# Substitutions in a nanobody against a Paenibacillus WYL domain protein

The target is a WYL domain-containing protein from Paenibacillus, possibly just one domain of it.

Target sequence: MSIWVFRNDESSLYVRFKYDEQMVMKIREIPGRKWVSDKKIWLIPFTAESIQLLQTLFEGTKIYVDAVLMEECGLFNNEVHTQDHIPSYL

Starting nanobody (the binder, numbered sequentially along its chain): QVQLVESGGGSVQAGGSLRLSCAASGQTEGIVVYGWFRQAPGKEREGVAALWDITGKTYYADSVKGRFTVSLDNAKNTVYLQMNSLKPEDTALYYCAAKIGSSGGKLDPAKYNYWGQGTQVTVSA

Backbone model:
């Protein structure tokens, strides 16, 4: 099971994953989270507190973080995966 | 892993229309941008249109602006390219592609992670 994290705007990040009850329970613990049904994404505040809590709650889950977000933000630890890899399918 | 399957190519007379489809499957939750590219014989692959999944923002090559429209059906994970007012110069093999990261140009083929096998579009005078 994996989650994907991207910057949404100046104040929020979006998080996407295949529906899973335990993952939904985890992300609902983050204060300020929102579900956006037409996009099928979760929003969380772009804050140190939310990022630290996200990583704690999803310990043991593969977390992919967009490379641009990783470069802008030093709050993601070494256990996350940077999403900027170009596969060799060409 | 993401799989992309194009359909809707074919032959049409100049001034005609075609709609290309690209069905995405697999780990589609990581896709940021869908792109359409084309390659004519003897030419380099070039970006045609792209759509940023979450924002709906679209990007077009100057040569197709006002004639082509990219759109996405989130329920089906299917991206479309509506091609109107087709010209012989639009003749090419058309590829669907998916971009996993937000960095780089949206019409730059080097920035795309997954590719379909292509569908031929032929526009006769």
């Amino acid at each position: 099971m994996s989650i994907w994290v991207f910057r949404n705007d100046e104040s929020s990040l979006y998080v996407r994953f295949k529906y899973d009850e335990q993952m939904v329970m985890k992300i609902r613990e983050i204060p300020g989270r929102k579900w956006v049904s037409d996009k099928k994404i979760w929003l969380i505040p772009f804050t140190a507190e939310s990022i630290q809590l996200l990583q704690t709650l999803f310990e043991g889950t593969k977390i992919y973080v967009d490379a641009v977000l990783m470069e802008e933000c030093g709050l993601f630890n070494n256990e996350v995966h940077t999403q900027d890899h170009i596969p060799s399918y060409l | 892993q993401v799989q992309l399957v194009e359909s809707g190519g074919g032959s049409v007379q100049a001034g005609g229309s075609l709609r290309l489809s690209c069905a995405a499957s697999g780990q589609t939750e990581g896709i940021v941008v869908y792109g359409w590219f084309r390659q004519a014989p003897g030419k380099e692959r070039e970006g045609v249109a792209a759509l940023w999944d979450i924002t709906g923002k679209t990007y077009y090559a100057d040569s197709v602006k006002g004639r082509f429209t990219v759109s996405l059906d989130n329920a089906k994970n299917t991206v479309y390219l509506q091609m109107n007012s087709l010209k012989p110069e639009d003749t090419a093999l058309y590829y669907c592609a998916a971009k996993i990261g937000s960095s780089g140009g949206k019409l730059d083929p080097a920035k795309y992670n997954y590719w379909g096998q292509g569908t031929q579009v032929t526009v006769s005078a």

All structures and outcomes here were computed rather than measured, so they are plausible but untested predictions.

## 1. Gly30 to Trp and Asn113 to Tyr

The short version for Gly30 to Trp with Asn113 to Tyr: much worse predicted binding than the starting design. In the binder's CDR1, Gly30 had only grazed target Trp4 and Phe6, while Asn113 in CDR3 had hydrogen-bonded to the backbone of target His85. The mutant could not be placed reliably on the target. Tryptophan may have crowded the loop, or tyrosine may have missed the hydrogen bond.

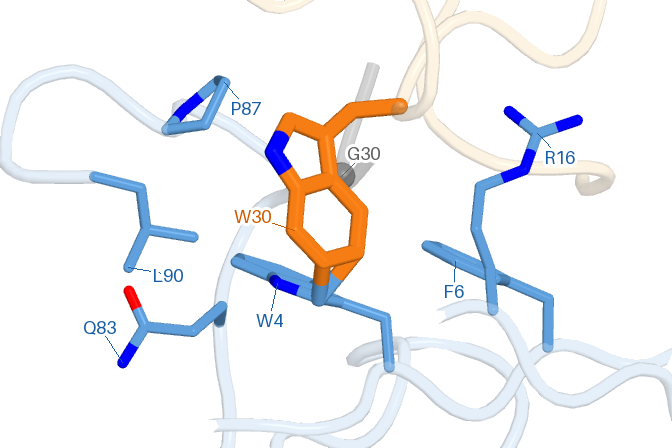
Gly30 to Trp with target Trp4, Phe6 and Arg16, showing the old side chain in gray, the new one in orange and target residues in blue. These views use one predicted model apiece and draw its polar contacts as dashes; the discussion ignores those that don't recur across predictions.

## 2. Thr28 to Leu and Ile31 to Tyr

Computed against the running best, Thr28 to Leu with Ile31 to Tyr was strongly negative for binding. Both CDR1 residues had made only faint contact with target Arg16, and the mutant's position on the target was uncertain. Such slight contacts do not explain the loss, though these residues may have helped shape the loop.

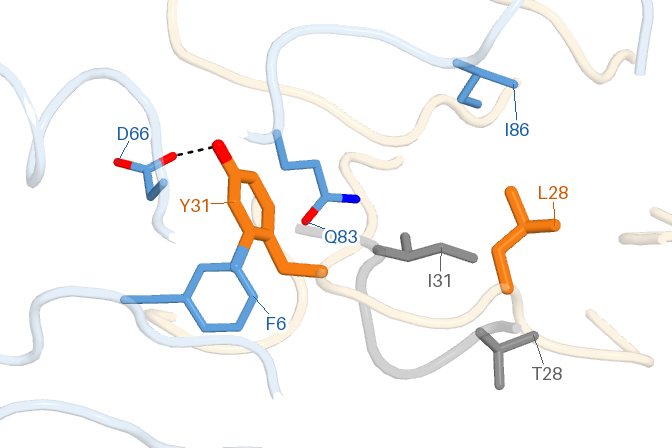
Thr28 to Leu and Ile31 to Tyr, with target Phe6, Asp66, Gln83 and Ile86.

## 3. Glu29 to Leu and Ser102 to Tyr

With Glu29 to Leu and Ser102 to Tyr applied, binding was predicted to be much reduced. Glu29 in CDR1 had rested against target Trp4, Arg16, Phe17 and Lys18, a positively charged patch that suits an acid. Ser102 in CDR3 had hydrogen-bonded to target Asp66 through both backbone and side chain. No dependable complex emerged, and either the lost charge or the bulky ring could have been responsible.

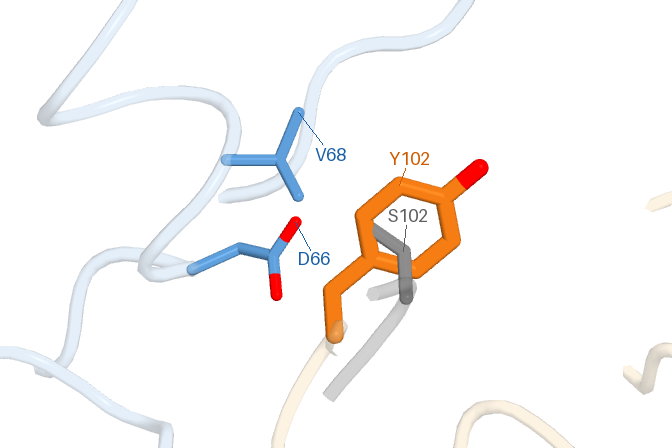
Ser102 to Tyr, overlaid on the earlier design's pose, with target Asp66 and Val68.

## 4. Glu29 to Phe and Ile54 to Pro

For Glu29 to Phe with Ile54 to Pro, the short version was that predicted binding was far weaker. Ile54 in CDR2 had packed against target Tyr14, Lys39 and Ile41, with a backbone hydrogen bond to Lys39. Proline restricts the backbone and lacks an amide hydrogen, while phenylalanine offers no negative charge to target Arg16 and Lys18. Either might explain why the mutant found no clear placement.

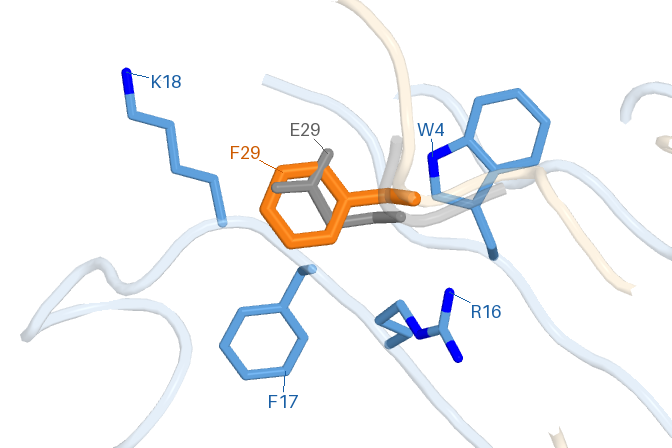
Glu29 to Phe, with target Trp4, Arg16, Phe17 and Lys18.

## 5. Ile100 to Phe and Gly101 to Ala

Set against the running best, Ile100 to Phe with Gly101 to Ala was computed to be positive for binding. In CDR3, Phe100 lay against target Gln83 as isoleucine had. Gly101 had brushed target Asp66 and Gln83, whereas alanine brushed only Asp66.

The new contacts appeared in CDR1, where binder Gly26 gained a backbone hydrogen bond to target Lys18 and binder Glu29 formed a salt bridge with the same lysine. A broad ring and a stiffer backbone may together have seated the nanobody better. This mutant became the running best.

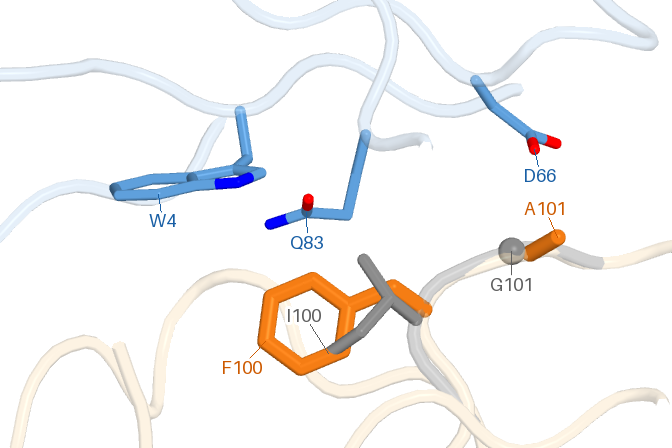
Ile100 to Phe and Gly101 to Ala, with target Trp4, Asp66 and Gln83.

## 6. Ser103 to Ala and Asn113 to Lys

Once Ser103 to Ala and Asn113 to Lys were applied, predicted binding fell sharply. Binder Ser103, initially hydrogen-bonded to target Asp84, only skimmed target Val68 in the running best. Binder Asn113 still bonded to the backbone of target His85. The mutant's placement was unreliable, as with tyrosine at 113, so the short amide may have suited that bond, although neither replacement was tested alone.

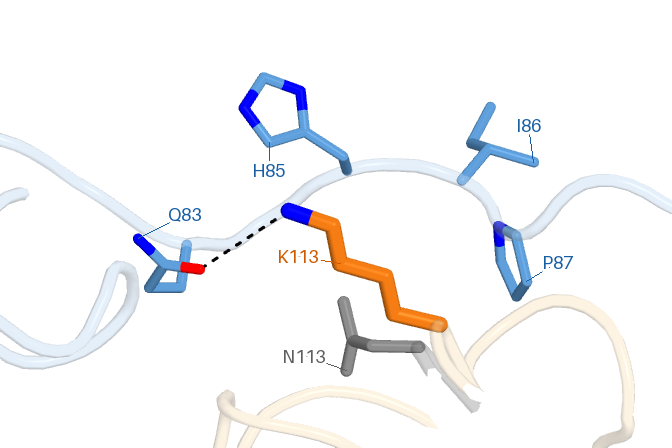
Asn113 to Lys, with target Gln83, His85, Ile86 and Pro87.

## 7. Thr28 to Asp and Phe100 to Met

In short, Thr28 to Asp with Phe100 to Met made modelled binding much worse. No convincing arrangement with the target was found. Binder Thr28 had scarcely touched target Arg16, and an acid there did not rescue the pair. Flexible methionine may have covered target Gln83 less well than binder Phe100 had, although the earlier isoleucine showed that a ring was not essential.

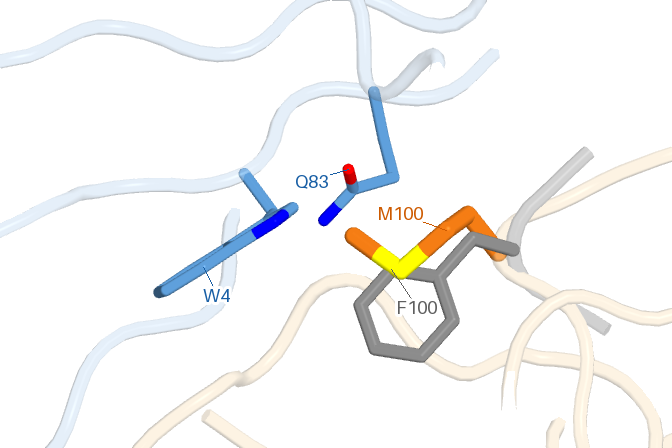
Phe100 to Met, overlaid on the earlier design's pose, with target Trp4 and Gln83.

## 8. Gly104 to Asp and Ala110 to Thr

The computed outcome for Gly104 to Asp with Ala110 to Thr was strongly positive for binding relative to the running best. Both lay in CDR3. Position 104 had no consistent target contact before or after, and Thr110 added only a light touch on target Leu90 to alanine's light touch on Ile86. These contacts do not account for so large a gain, though a steadier loop is one possibility. Both substitutions were carried forward.

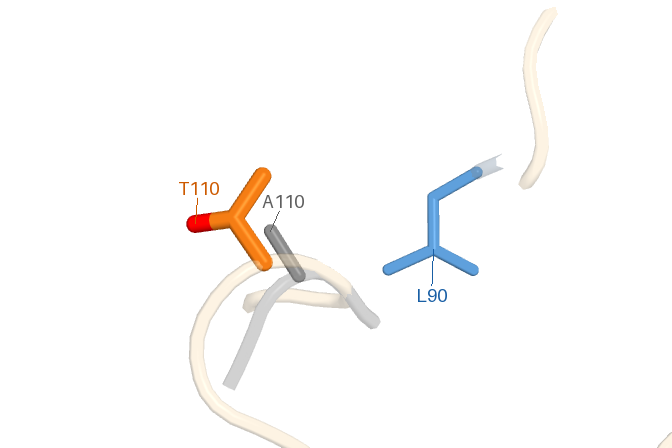
Ala110 to Thr, with target Leu90.

## 9. Asp53 to Trp and Ala101 to Gly

With Asp53 to Trp and Ala101 to Gly in place, binding was expected to be far weaker. In CDR2, Trp53 traded aspartate's salt bridge with target Arg16 for packing against target Tyr14, Arg16 and Ile41. Binder Gly101 grazed target Asp66 just as alanine had.

Binder Ile54 regained its backbone hydrogen bond to target Lys39 but lost its packing on Arg16. Binder Glu29 also lost its salt bridge to target Lys18, and framework Trp115 came away from target Leu90. Glycine may have loosened CDR3, but this mutant alone could not separate the two substitutions.

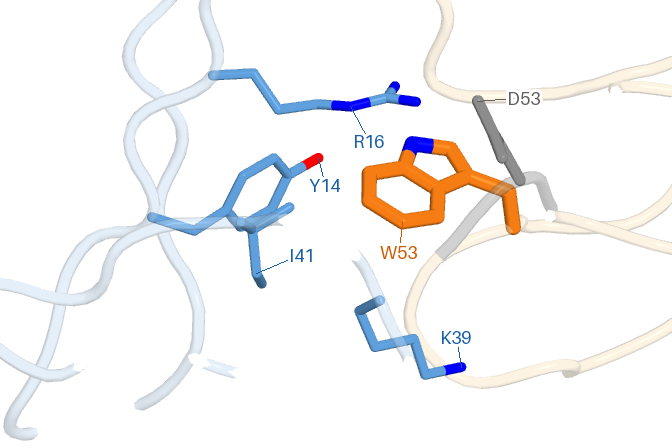
Asp53 to Trp, with target Tyr14, Arg16, Lys39 and Ile41.

## 10. Gly26 to Met and Glu29 to Thr

Put briefly, Gly26 to Met with Glu29 to Thr was predicted to weaken binding greatly. Both binder residues had held target Lys18, Gly26 through its backbone and Glu29 through a salt bridge. Short, neutral threonine cannot form that bridge, and methionine may have disfavored a backbone shape open to glycine. The modelled complex was too uncertain to show new contacts.

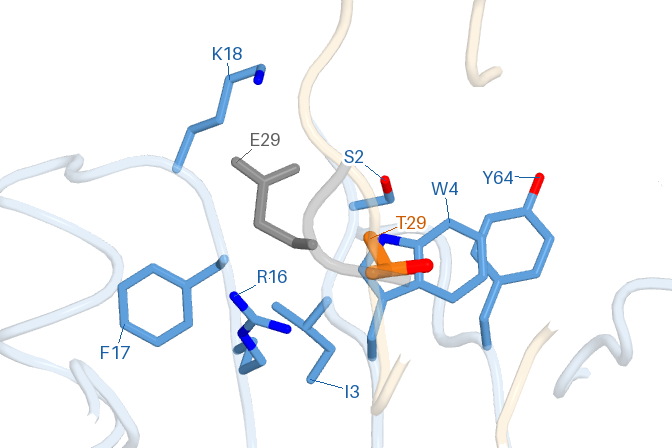
Glu29 to Thr, overlaid on the earlier design's pose, with target residues including Trp4, Arg16, Phe17 and Lys18.

## 11. Gly30 to Pro and Ser103 to Thr

Compared with the running best, Gly30 to Pro with Ser103 to Thr was computed to be heavily negative for binding. Binder Gly30 had lightly touched target Trp4 and Phe6, and binder Ser103 had done the same with target Val68. The mutant had no trustworthy placement. As with tryptophan at 30, CDR1 may have needed glycine's backbone freedom, though threonine's added branch could also have mattered.

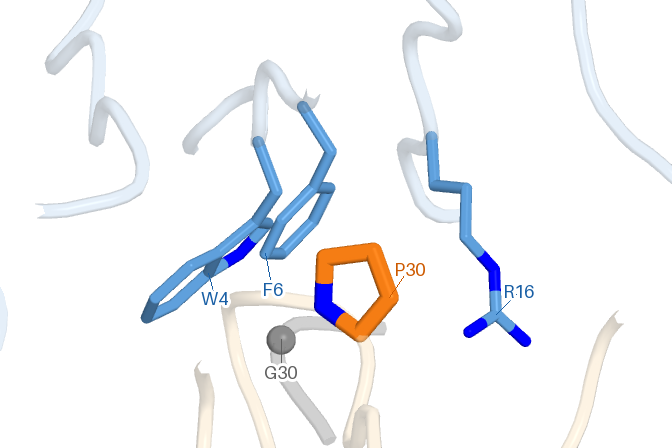
Gly30 to Pro, overlaid on the earlier design's pose, with target Trp4, Phe6 and Arg16.

## 12. Glu29 to Asn and Ser103 to Phe

After Glu29 to Asn and Ser103 to Phe, expected binding dropped steeply, and no reliable complex formed in the model. Asparagine kept binder position 29 polar but lacked the reach and charge that had paired with target Lys18. Phenylalanine added bulk where binder Ser103 had barely met target Val68. Polarity alone may not have been enough at 29, but the second substitution left that unsettled.

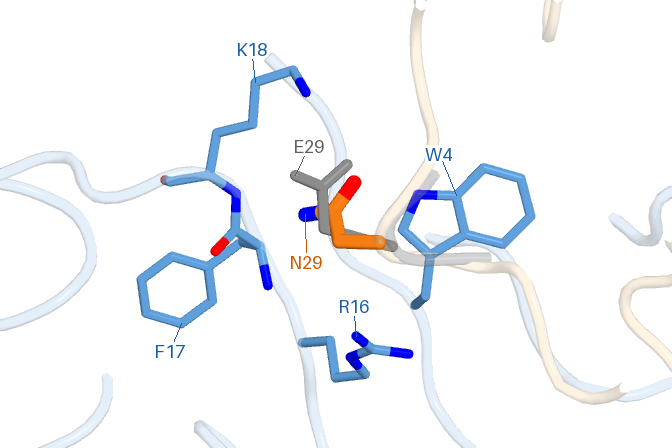
Glu29 to Asn, with target Trp4, Arg16, Phe17 and Lys18.

## 13. Asp53 to Trp and Ala101 to Asn

The short version for Asp53 to Trp with Ala101 to Asn: better predicted binding. Binder Trp53 gave up the salt bridge to target Arg16 but hydrogen-bonded to target Tyr14 and packed against Tyr14, Arg16, Lys39 and Ile41. Its broad ring suits such aromatic and long side chains. Binder Ile54 shifted its packing from target Arg16 to Lys39 and regained the backbone bond there. Binder Asn101 lightly touched target Ala67 as well as Asp66.

This mutant differed from the ninth only at 101, so asparagine was clearly favored over glycine alongside Trp53, perhaps because it steadied CDR3. The gain over the running best belonged to the pair, and both were kept.

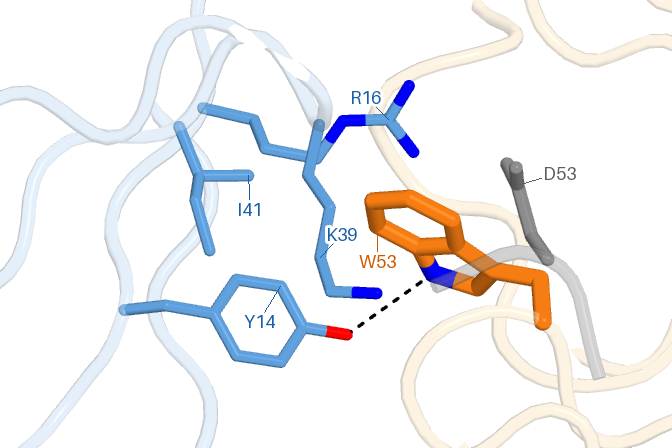
Asp53 to Trp, with target Tyr14, Arg16, Lys39 and Ile41.

## 14. Glu29 to Ile and Ser102 to Tyr

Against the running best, Glu29 to Ile with Ser102 to Tyr computed as strongly negative for binding. Binder Glu29 had by then added a backbone hydrogen bond to target Arg16 to its packing and its Lys18 salt bridge. Binder Ser102 still gripped target Asp66. The mutant could not be positioned with confidence, probably because hydrophobic or bulky side chains fitted one or both polar sites poorly.

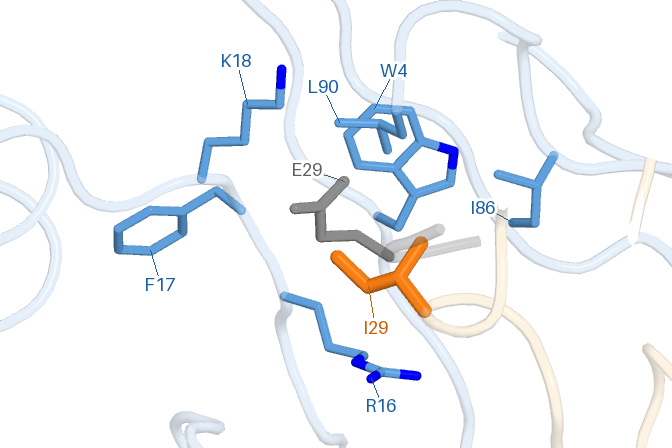
Glu29 to Ile, with target residues including Trp4, Arg16, Phe17 and Lys18.

## 15. Gly26 to Arg and Gly30 to Asp

With Gly26 to Arg and Gly30 to Asp applied, modelled binding was greatly diminished. Binder Gly26 had bonded through its backbone to target Lys18, and binder Gly30 had sat lightly by target Trp4 and Phe6. The mutant's placement was doubtful. Since varied replacements had fared badly at both positions, lost backbone freedom seemed a likelier common cause than charge.

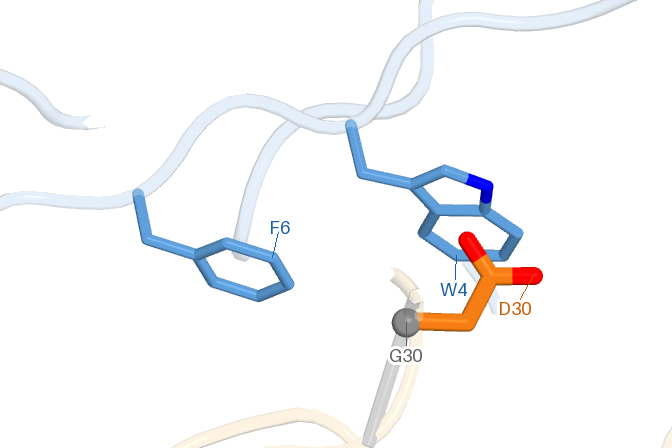
Gly30 to Asp, overlaid on the earlier design's pose, with target Trp4 and Phe6.

## 16. Ser102 to Phe and Thr110 to Gly

In brief, Ser102 to Phe with Thr110 to Gly gave far poorer predicted binding, with no credible complex. Phenylalanine removed the hydroxyl that binder Ser102 had offered target Asp66 and, like tyrosine, may have been too large. Glycine removed the side chain with which binder Thr110 had grazed target Ile86, and may have loosened CDR3.

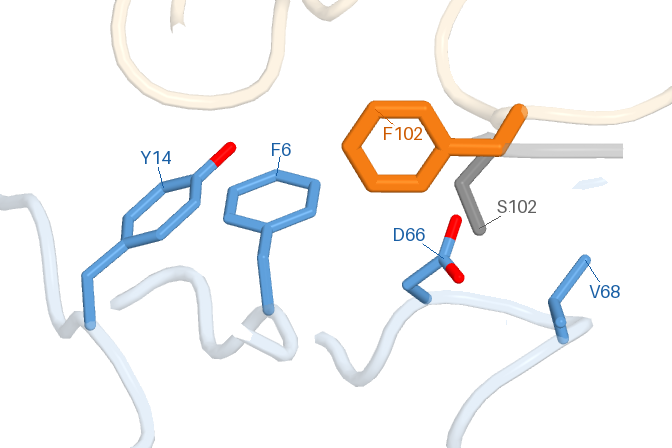
Ser102 to Phe, with target Phe6, Tyr14, Asp66 and Val68.

## What the predictions favor against this target

The thirteenth mutant was the best overall, with a confidently modelled interface and far better predicted binding than the start. It carried Trp53, Phe100, Asn101, Asp104 and Thr110.

Final sequence: QVQLVESGGGSVQAGGSLRLSCAASGQTEGIVVYGWFRQAPGKEREGVAALWWITGKTYYADSVKGRFTVSLDNAKNTVYLQMNSLKPEDTALYYCAAKFNSSDGKLDPTKYNYWGQGTQVTVSA

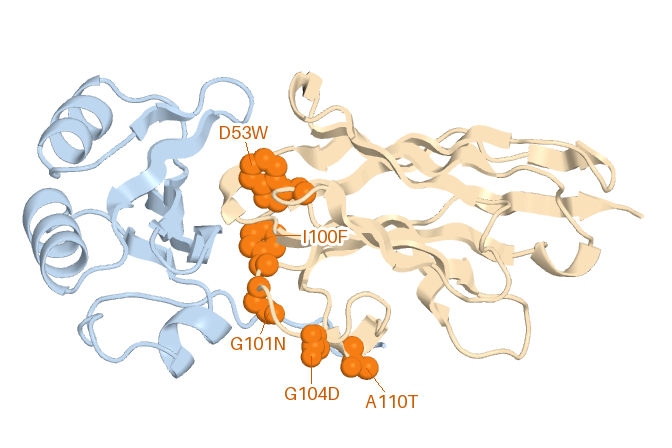
The whole final complex, with the target pale blue, the binder pale orange and the side chains that differ from the start as orange spheres.

In CDR1, the predictions favor a long acid, Glu29, against target Trp4, Arg16, Phe17 and Lys18, with glycines at 26 and 30. Binder Gln27 and Val32 add packing on target Trp4 and Phe6, respectively. In CDR2, they favor large hydrophobic side chains, Trp53 and Ile54, over target Tyr14 and Lys39, with Trp53 accompanied by Asn101 in CDR3.

In CDR3, they favor aromatic Phe100 and Tyr114 against target Gln83, and small polar hydrogen-bonding residues elsewhere: Ser102 for target Asp66 and Asn113 for the backbone of target His85. Asp104 and Thr110 are worth keeping together despite their scant contacts. Framework Arg45 and Trp115 cover target Leu90.

The predictions argue against neutral residues at binder position 29, rings at 102, glycine at 101 beside Trp53, and replacing Gly26, Thr28, Gly30, Ser103 or Asn113. Because substitutions always came in pairs, most of these warnings rest on recurring patterns rather than isolated effects.